Mutating a nanobody against a sea cucumber RIPK1

The starting design is a 118-residue nanobody that lays all three CDR loops and part of its framework against a mostly helical surface. That surface belongs to receptor-interacting serine/threonine-protein kinase 1 (RIPK1) from Holothuria leucospilota, and the sequence used may be just one domain of it. All structures and binding outcomes here are computer predictions, not measurements.

Target: MEIVKDKDLLDLSKRIAAEWEFVARYLTIEEAQINIFKKDYDHTRERIYQMLLFWKKEKGNGATYRVLTQALRQSERNDLADDLSLRQGNMGIIL

Starting nanobody: QVKLEESGGGLVQAGGSLRLSCAASGSVSSIFFVGWFRQAPGKEREFVADIGWIVSTTYYADSVKGRFTIYRDNYKNTVYLQMNSLKPEDTAVYYCNAIIKKGFEEYWGQGTQVTVSS

Residues are numbered sequentially along each chain, with no antibody scheme. In the binder's CDR1, F32 rests against target Y26, Q70, A71 and Q74, and F33 against target R66, V67 and Q70. CDR2 reaches target Y26, R73 and Q74, while binder F37, D50 and N97 gather around target R66. In CDR3, F104 sits among target L27, T28, W55, K59, G62 and V67. Each step is compared with the parent sequence, meaning the best design so far.

Step 1. What does F32Y, which adds a hydroxyl to a CDR1 ring, do?

Result: The modelled interaction gets weaker. Tyrosine hydrogen-bonds to target Q74 and the backbone of target Y26, but gives up phenylalanine's close packing. Binder I54 also loses target Y26, and binder V55 its backbone hydrogen bond to target Q74. The new polar bonds apparently cannot repay the disturbed fit.

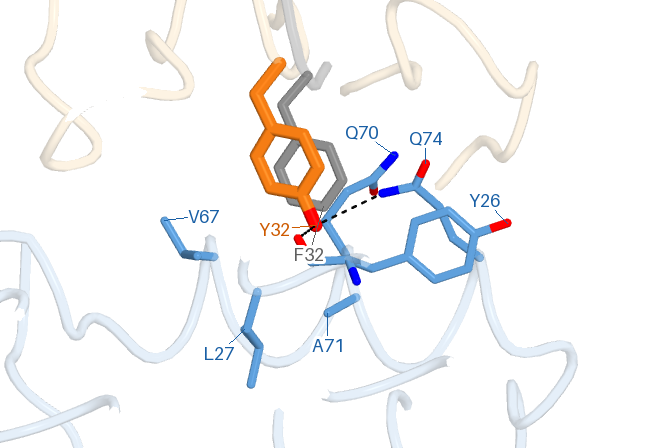
F32Y near target Y26, Q70, A71 and Q74, with the old side chain gray, the new one orange and target residues blue. Each close-up shows one of several predicted models, with close polar atoms joined by dashes; a bond that most other predictions lack is treated as absent in the text.

Step 2. How does G52K in CDR2 fare?

Result: The modelled interaction becomes far weaker. Glycine only grazes target Q70 and Q74, and with lysine the nanobody cannot be placed reliably. There is probably too little room for a long side chain.

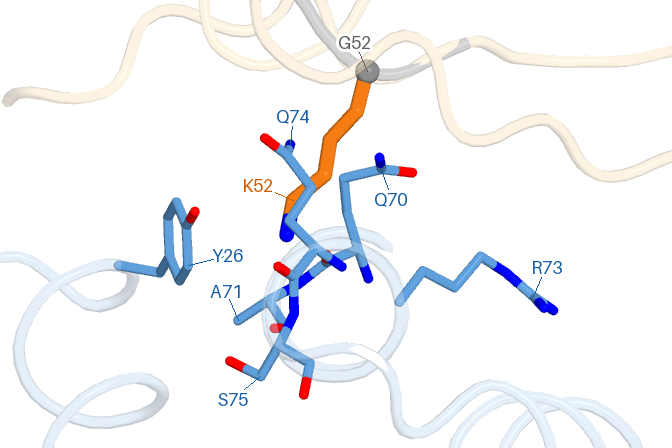
G52K laid onto the parent's pose, near target Q70, R73 and Q74.

Step 3. What follows when Y59N exchanges a CDR2 ring for a small amide?

Result: A weaker modelled interaction follows. Asparagine keeps tyrosine's contact with target R73 and even adds a hydrogen bond, so the contacts alone do not explain the loss. A broad aromatic face may suit arginine's flat, charged end better.

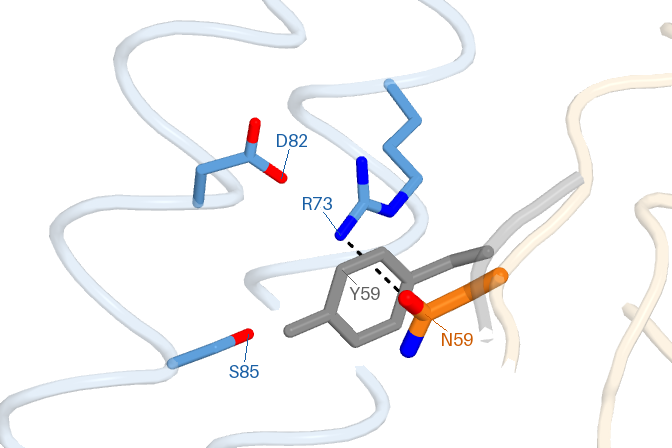
Y59N with target R73, D82 and S85.

Step 4. What is the effect of N97T at the base of CDR3?

Result: It weakens the modelled interaction. Asparagine hydrogen-bonds to target R66, which the shorter threonine hardly reaches. Binder E106 trades target M1 for a salt bridge to R66, and binder K101 meets target T28, but these gains seem not to replace the lost bond.

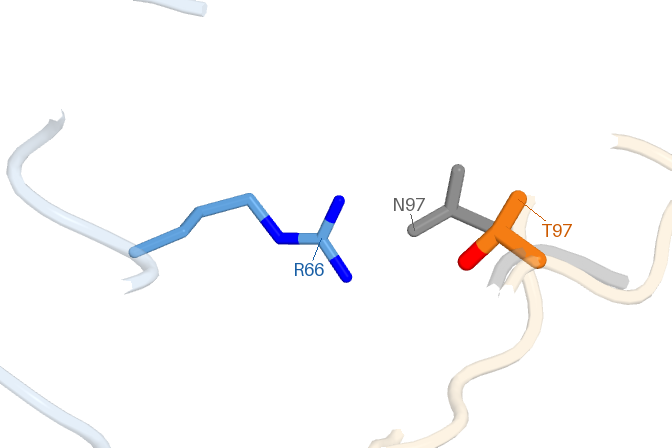
N97T beside target R66.

Step 5. What if F33Y and G35S add two hydroxyls to CDR1?

Result: The modelled interaction is much weaker, and no dependable pose emerges. In the parent sequence, F33 lies against target R66, V67 and Q70, and G35 just brushes R66. Crowding is plausible, but either mutation could be responsible.

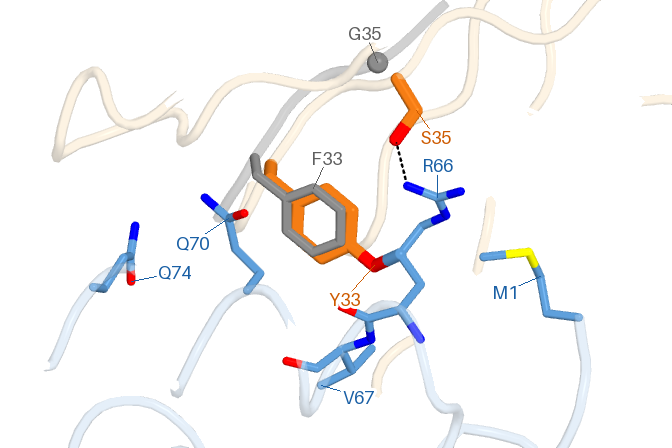
F33Y and G35S near target R66, V67 and Q70.

Step 6. How does the design respond to F32K in CDR1 with F104L in CDR3?

Result: The modelled interaction weakens sharply, leaving the binder's placement uncertain. One lost ring covered the patch around target Y26 and A71, the other the patch around target L27 and W55. This pair cannot show which loss matters more.

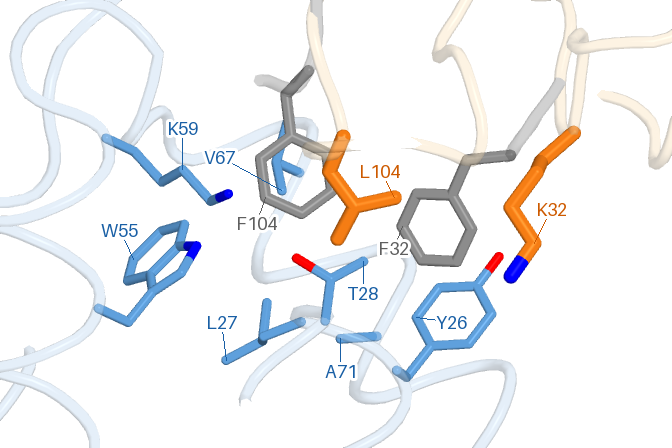
F32K and F104L with target Y26, L27, W55 and A71.

Step 7. What does F32K do alone?

Result: The modelled interaction is again far weaker, with no settled pose. F32K is thus enough for a loss like that in step 6, and the effect of F104L stays unknown. A charged, flexible chain is probably a poor substitute for a ring against target Y26 and A71.

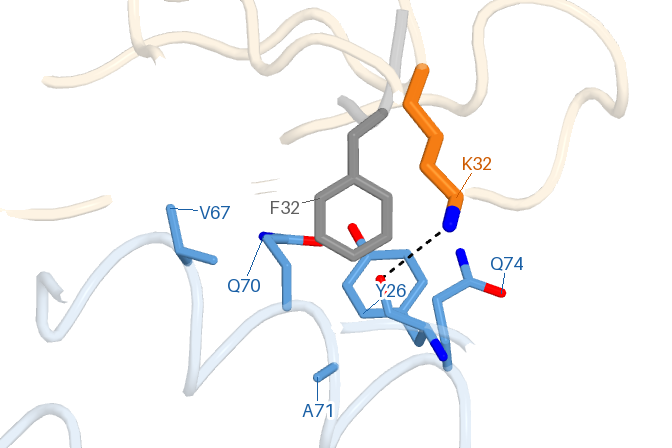
F32K among target Y26, Q70, A71 and Q74.

Step 8. What happens when K102P puts a proline in CDR3?

Result: The modelled interaction gets stronger, and K102P joins the parent sequence. Lysine had no lasting contact, whereas proline rests on target T28 and makes a backbone hydrogen bond to target K59. Binder K101 also reaches T28, though binder F32 loses its packing against target Q74. Proline may hold the loop in a shape that fits, and removing a positive charge near target K59 may help too.

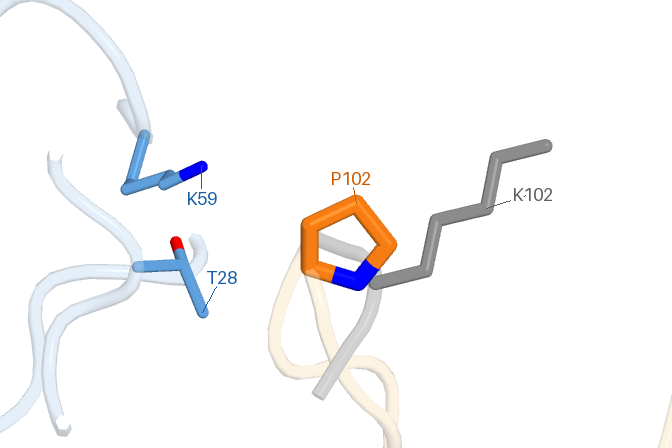
K102P beside target T28 and K59.

Step 9. How do P102L and F104A, both in CDR3, compare with this parent?

Result: They make the modelled interaction far weaker, and the complex has no trustworthy arrangement. Both the proline at target T28 and the ring beside target L27, W55 and V67 are gone. Alanine probably leaves a hydrophobic hollow unfilled, though its share of the loss is not isolated.

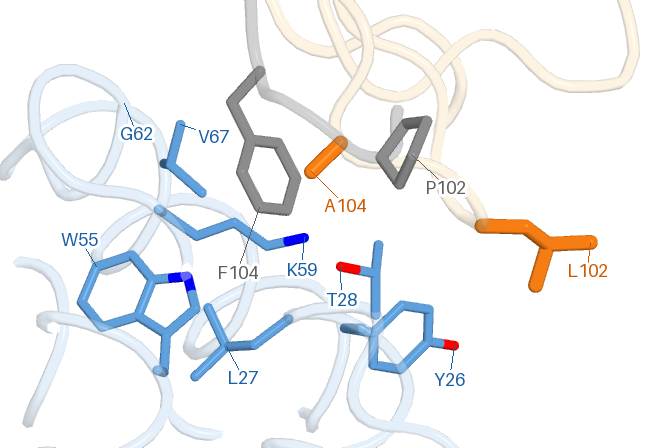
P102L and F104A near target T28, W55, K59 and V67.

Step 10. What comes of pairing G52R with Y59M in CDR2?

Result: The modelled interaction drops steeply, with no reliable pose. Methionine replaces the ring on target R73, and arginine replaces the glycine close to target Q70 and Q74. This fits the crowding inferred in step 2, although Y59M may contribute.

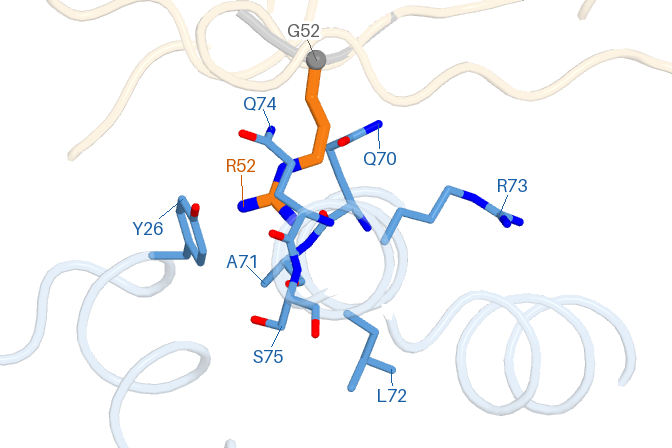
G52R laid onto the parent's pose, near target Q70, R73 and Q74.

Step 11. What about T57V in CDR2 together with G103R in CDR3?

Result: The modelled interaction strengthens, and both mutations are carried forward. Valine gives up threonine's hydrogen bond to target Q70 but stays against target R73. Where glycine only skimmed target G62, arginine hydrogen-bonds to the backbone of target E58. The gain could come from that bond, from a less polar residue at binder position 57, or from both.

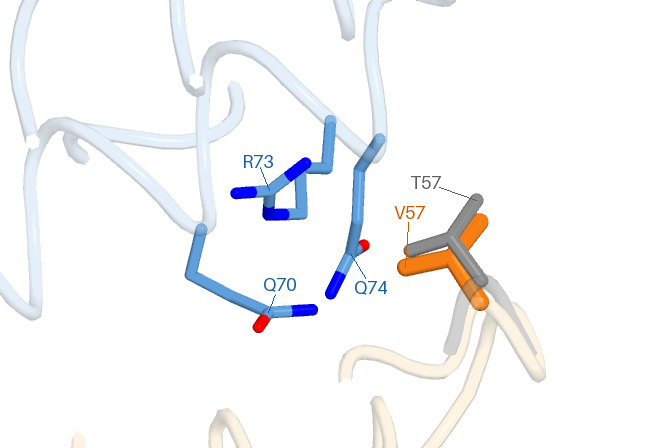
T57V with target Q70, R73 and Q74.

Step 12. What do two new rings, G35F in CDR1 and I99Y in CDR3, bring?

Result: They bring a much weaker modelled interaction and no clear placement. Binder G35 and I99 both lay at the edge of contact with target R66, and I99 with target V67 too. The space there may be too small for one or both rings.

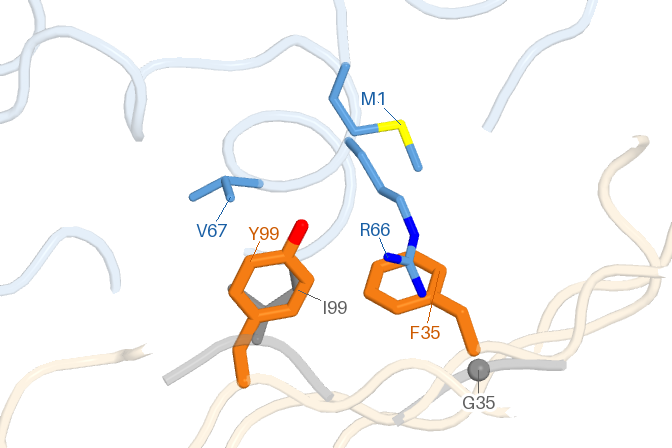
G35F and I99Y laid onto the parent's pose, with target M1, R66 and V67.

Step 13. How does Y59D in CDR2 fare alongside P102A in CDR3?

Result: The modelled interaction comes out weaker. Aspartate stays against target R73 and adds a salt bridge. Alanine keeps the backbone bond to target K59 but loses proline's packing and backbone bond with target T28. Either mutation may be costly, and the new charge pair does not offset the cost.

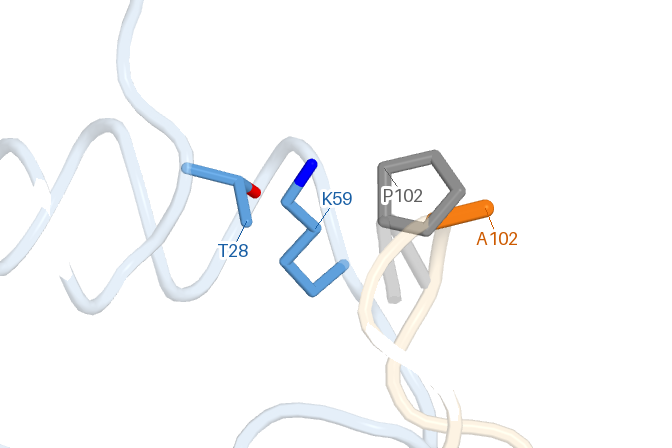
P102A beside target T28 and K59.

Step 14. What if Y59L in CDR2 and F104V in CDR3 make two aromatic residues aliphatic?

Result: The modelled interaction is greatly weakened, and the pose becomes uncertain. The rings had covered target R73 and the patch around target W55. Hydrophobicity alone seems insufficient at one or both sites, where size and flatness may also count.

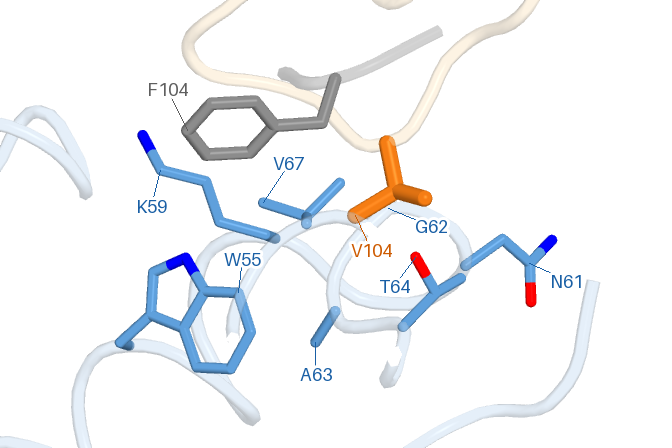
F104V laid onto the parent's pose, near target W55, K59, G62 and V67.

Step 15. What is the effect of G35A in CDR1 with I54H in CDR2?

Result: The modelled interaction grows stronger, and both enter the parent sequence. Alanine, like glycine, scarcely meets target R66, and neither residue at binder position 54 holds a steady contact. The differences lie elsewhere: binder F32 gains target V67, binder I99 settles against target R66, and the salt bridge to R66 passes from binder D50 to E106. This suggests an indirect adjustment of the fit, which cannot be assigned to either mutation.

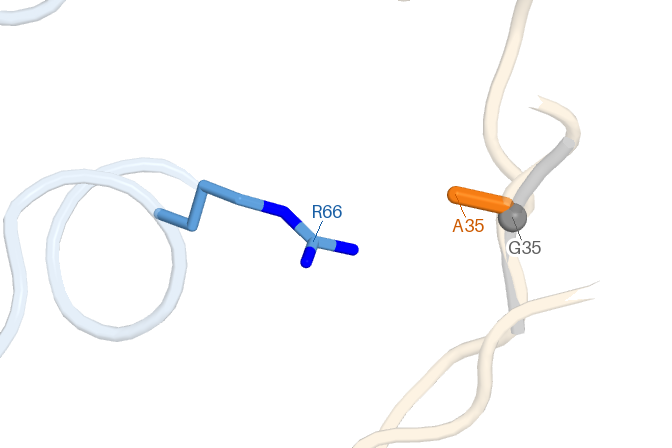
G35A beside target R66.

Step 16. Where do Y59A in CDR2 and I99L in CDR3 lead?

Result: They lead to a weaker modelled interaction. Alanine still meets target R73, though it has less surface to offer than tyrosine. Leucine, branched differently from isoleucine, only brushes target R66 and V67. Looser packing at either site could explain the decline.

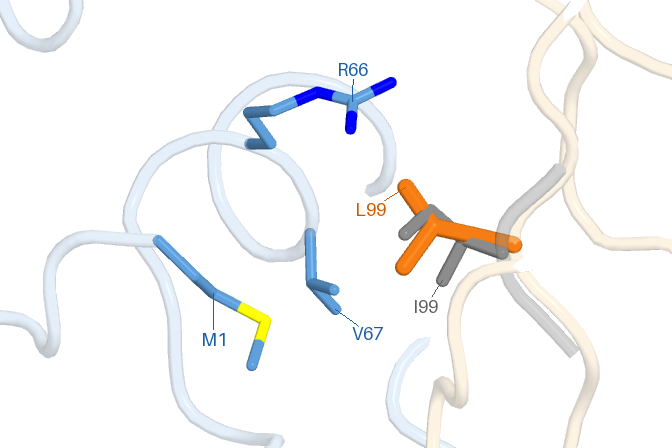
I99L with target M1, R66 and V67.

Step 17. How does the design take V57S in CDR2 and K101Y in CDR3?

Result: Its modelled interaction weakens. Serine hardly reaches target R73 and Q74, where valine sat snugly. Tyrosine keeps lysine's contact with target T28, but binder P102 no longer packs there. Either loss may matter.

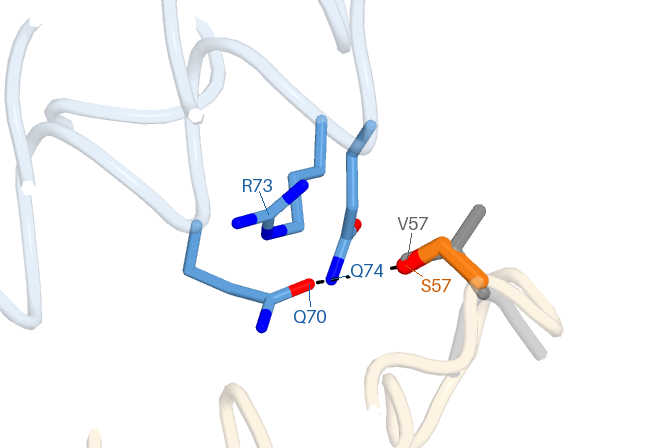
V57S near target Q70, R73 and Q74.

Step 18. What does R103Y do in CDR3?

Result: The modelled interaction is about unchanged, so the parent sequence keeps arginine. Tyrosine loses the hydrogen bond to the backbone of target E58, but lies against target K59 and removes a positive charge close to it. These effects may roughly cancel.

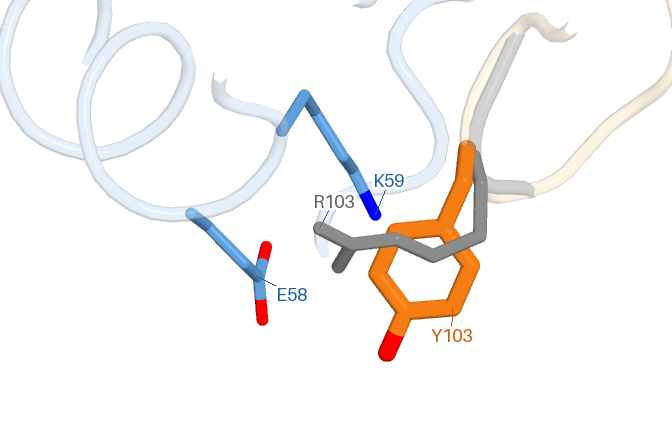
R103Y beside target E58 and K59.

Step 19. What happens with F33L in CDR1 and S56D in CDR2?

Result: The modelled interaction gets weaker. Leucine keeps target Q70 but loses target R66, while binder position 56 has no stable contact before or after. Binder F32 and P102 also lose their packing against target Y26 and T28, respectively. Binder I99 gains target V67 and binder R103 is no longer close to target K59, but that is not enough. The missing ring is the likelier cause, although S56D cannot be excluded.

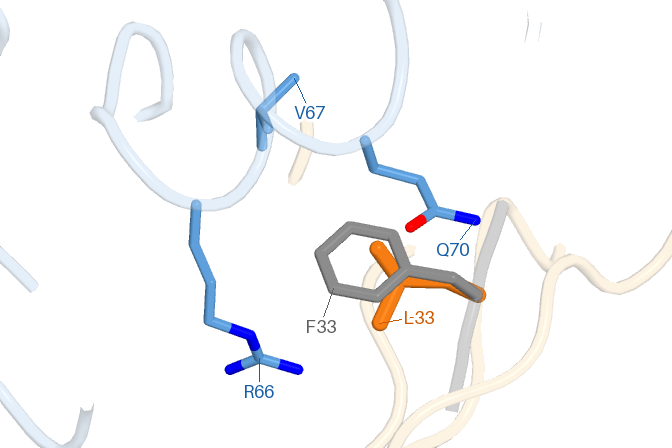
F33L with target R66, V67 and Q70.

The best design is the one from step 15, carrying G35A, I54H, T57V, K102P and G103R. Its modelled interaction is far stronger than that of the starting design, and its interface is predicted with confidence.

Final nanobody: QVKLEESGGGLVQAGGSLRLSCAASGSVSSIFFVAWFRQAPGKEREFVADIGWHVSVTYYADSVKGRFTIYRDNYKNTVYLQMNSLKPEDTAVYYCNAIIKPRFEEYWGQGTQVTVSS

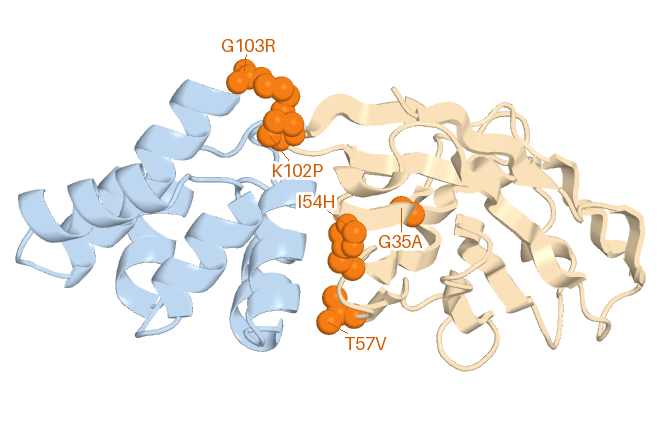
The whole final complex, with the target pale blue, the binder pale orange and side chains that differ from the start as orange spheres.

Against this target, the predictions favor an interface built on aromatic rings: binder F32 against target Y26 and A71, F33 against target R66 and Q70, Y59 against target R73, and F104 among target L27, W55 and V67. Single mutations support F32 and Y59, while the case for F33 and F104 rests on their contacts and on paired mutations.

Around those rings, they favor asparagine at binder position 97 to hydrogen-bond to target R66, and proline at 102 beside target T28 and K59. With less certainty, they favor a small alanine at binder position 35, valine at 57 and isoleucine at 99. Binder position 103 accepts arginine or tyrosine, and H54 has no clear role.

They disfavor a hydroxyl or a positive charge at binder position 32, long side chains at 52, and probably added bulk facing target R66. Above all, they advise against trading a well-fitted ring for a new hydrogen bond or salt bridge.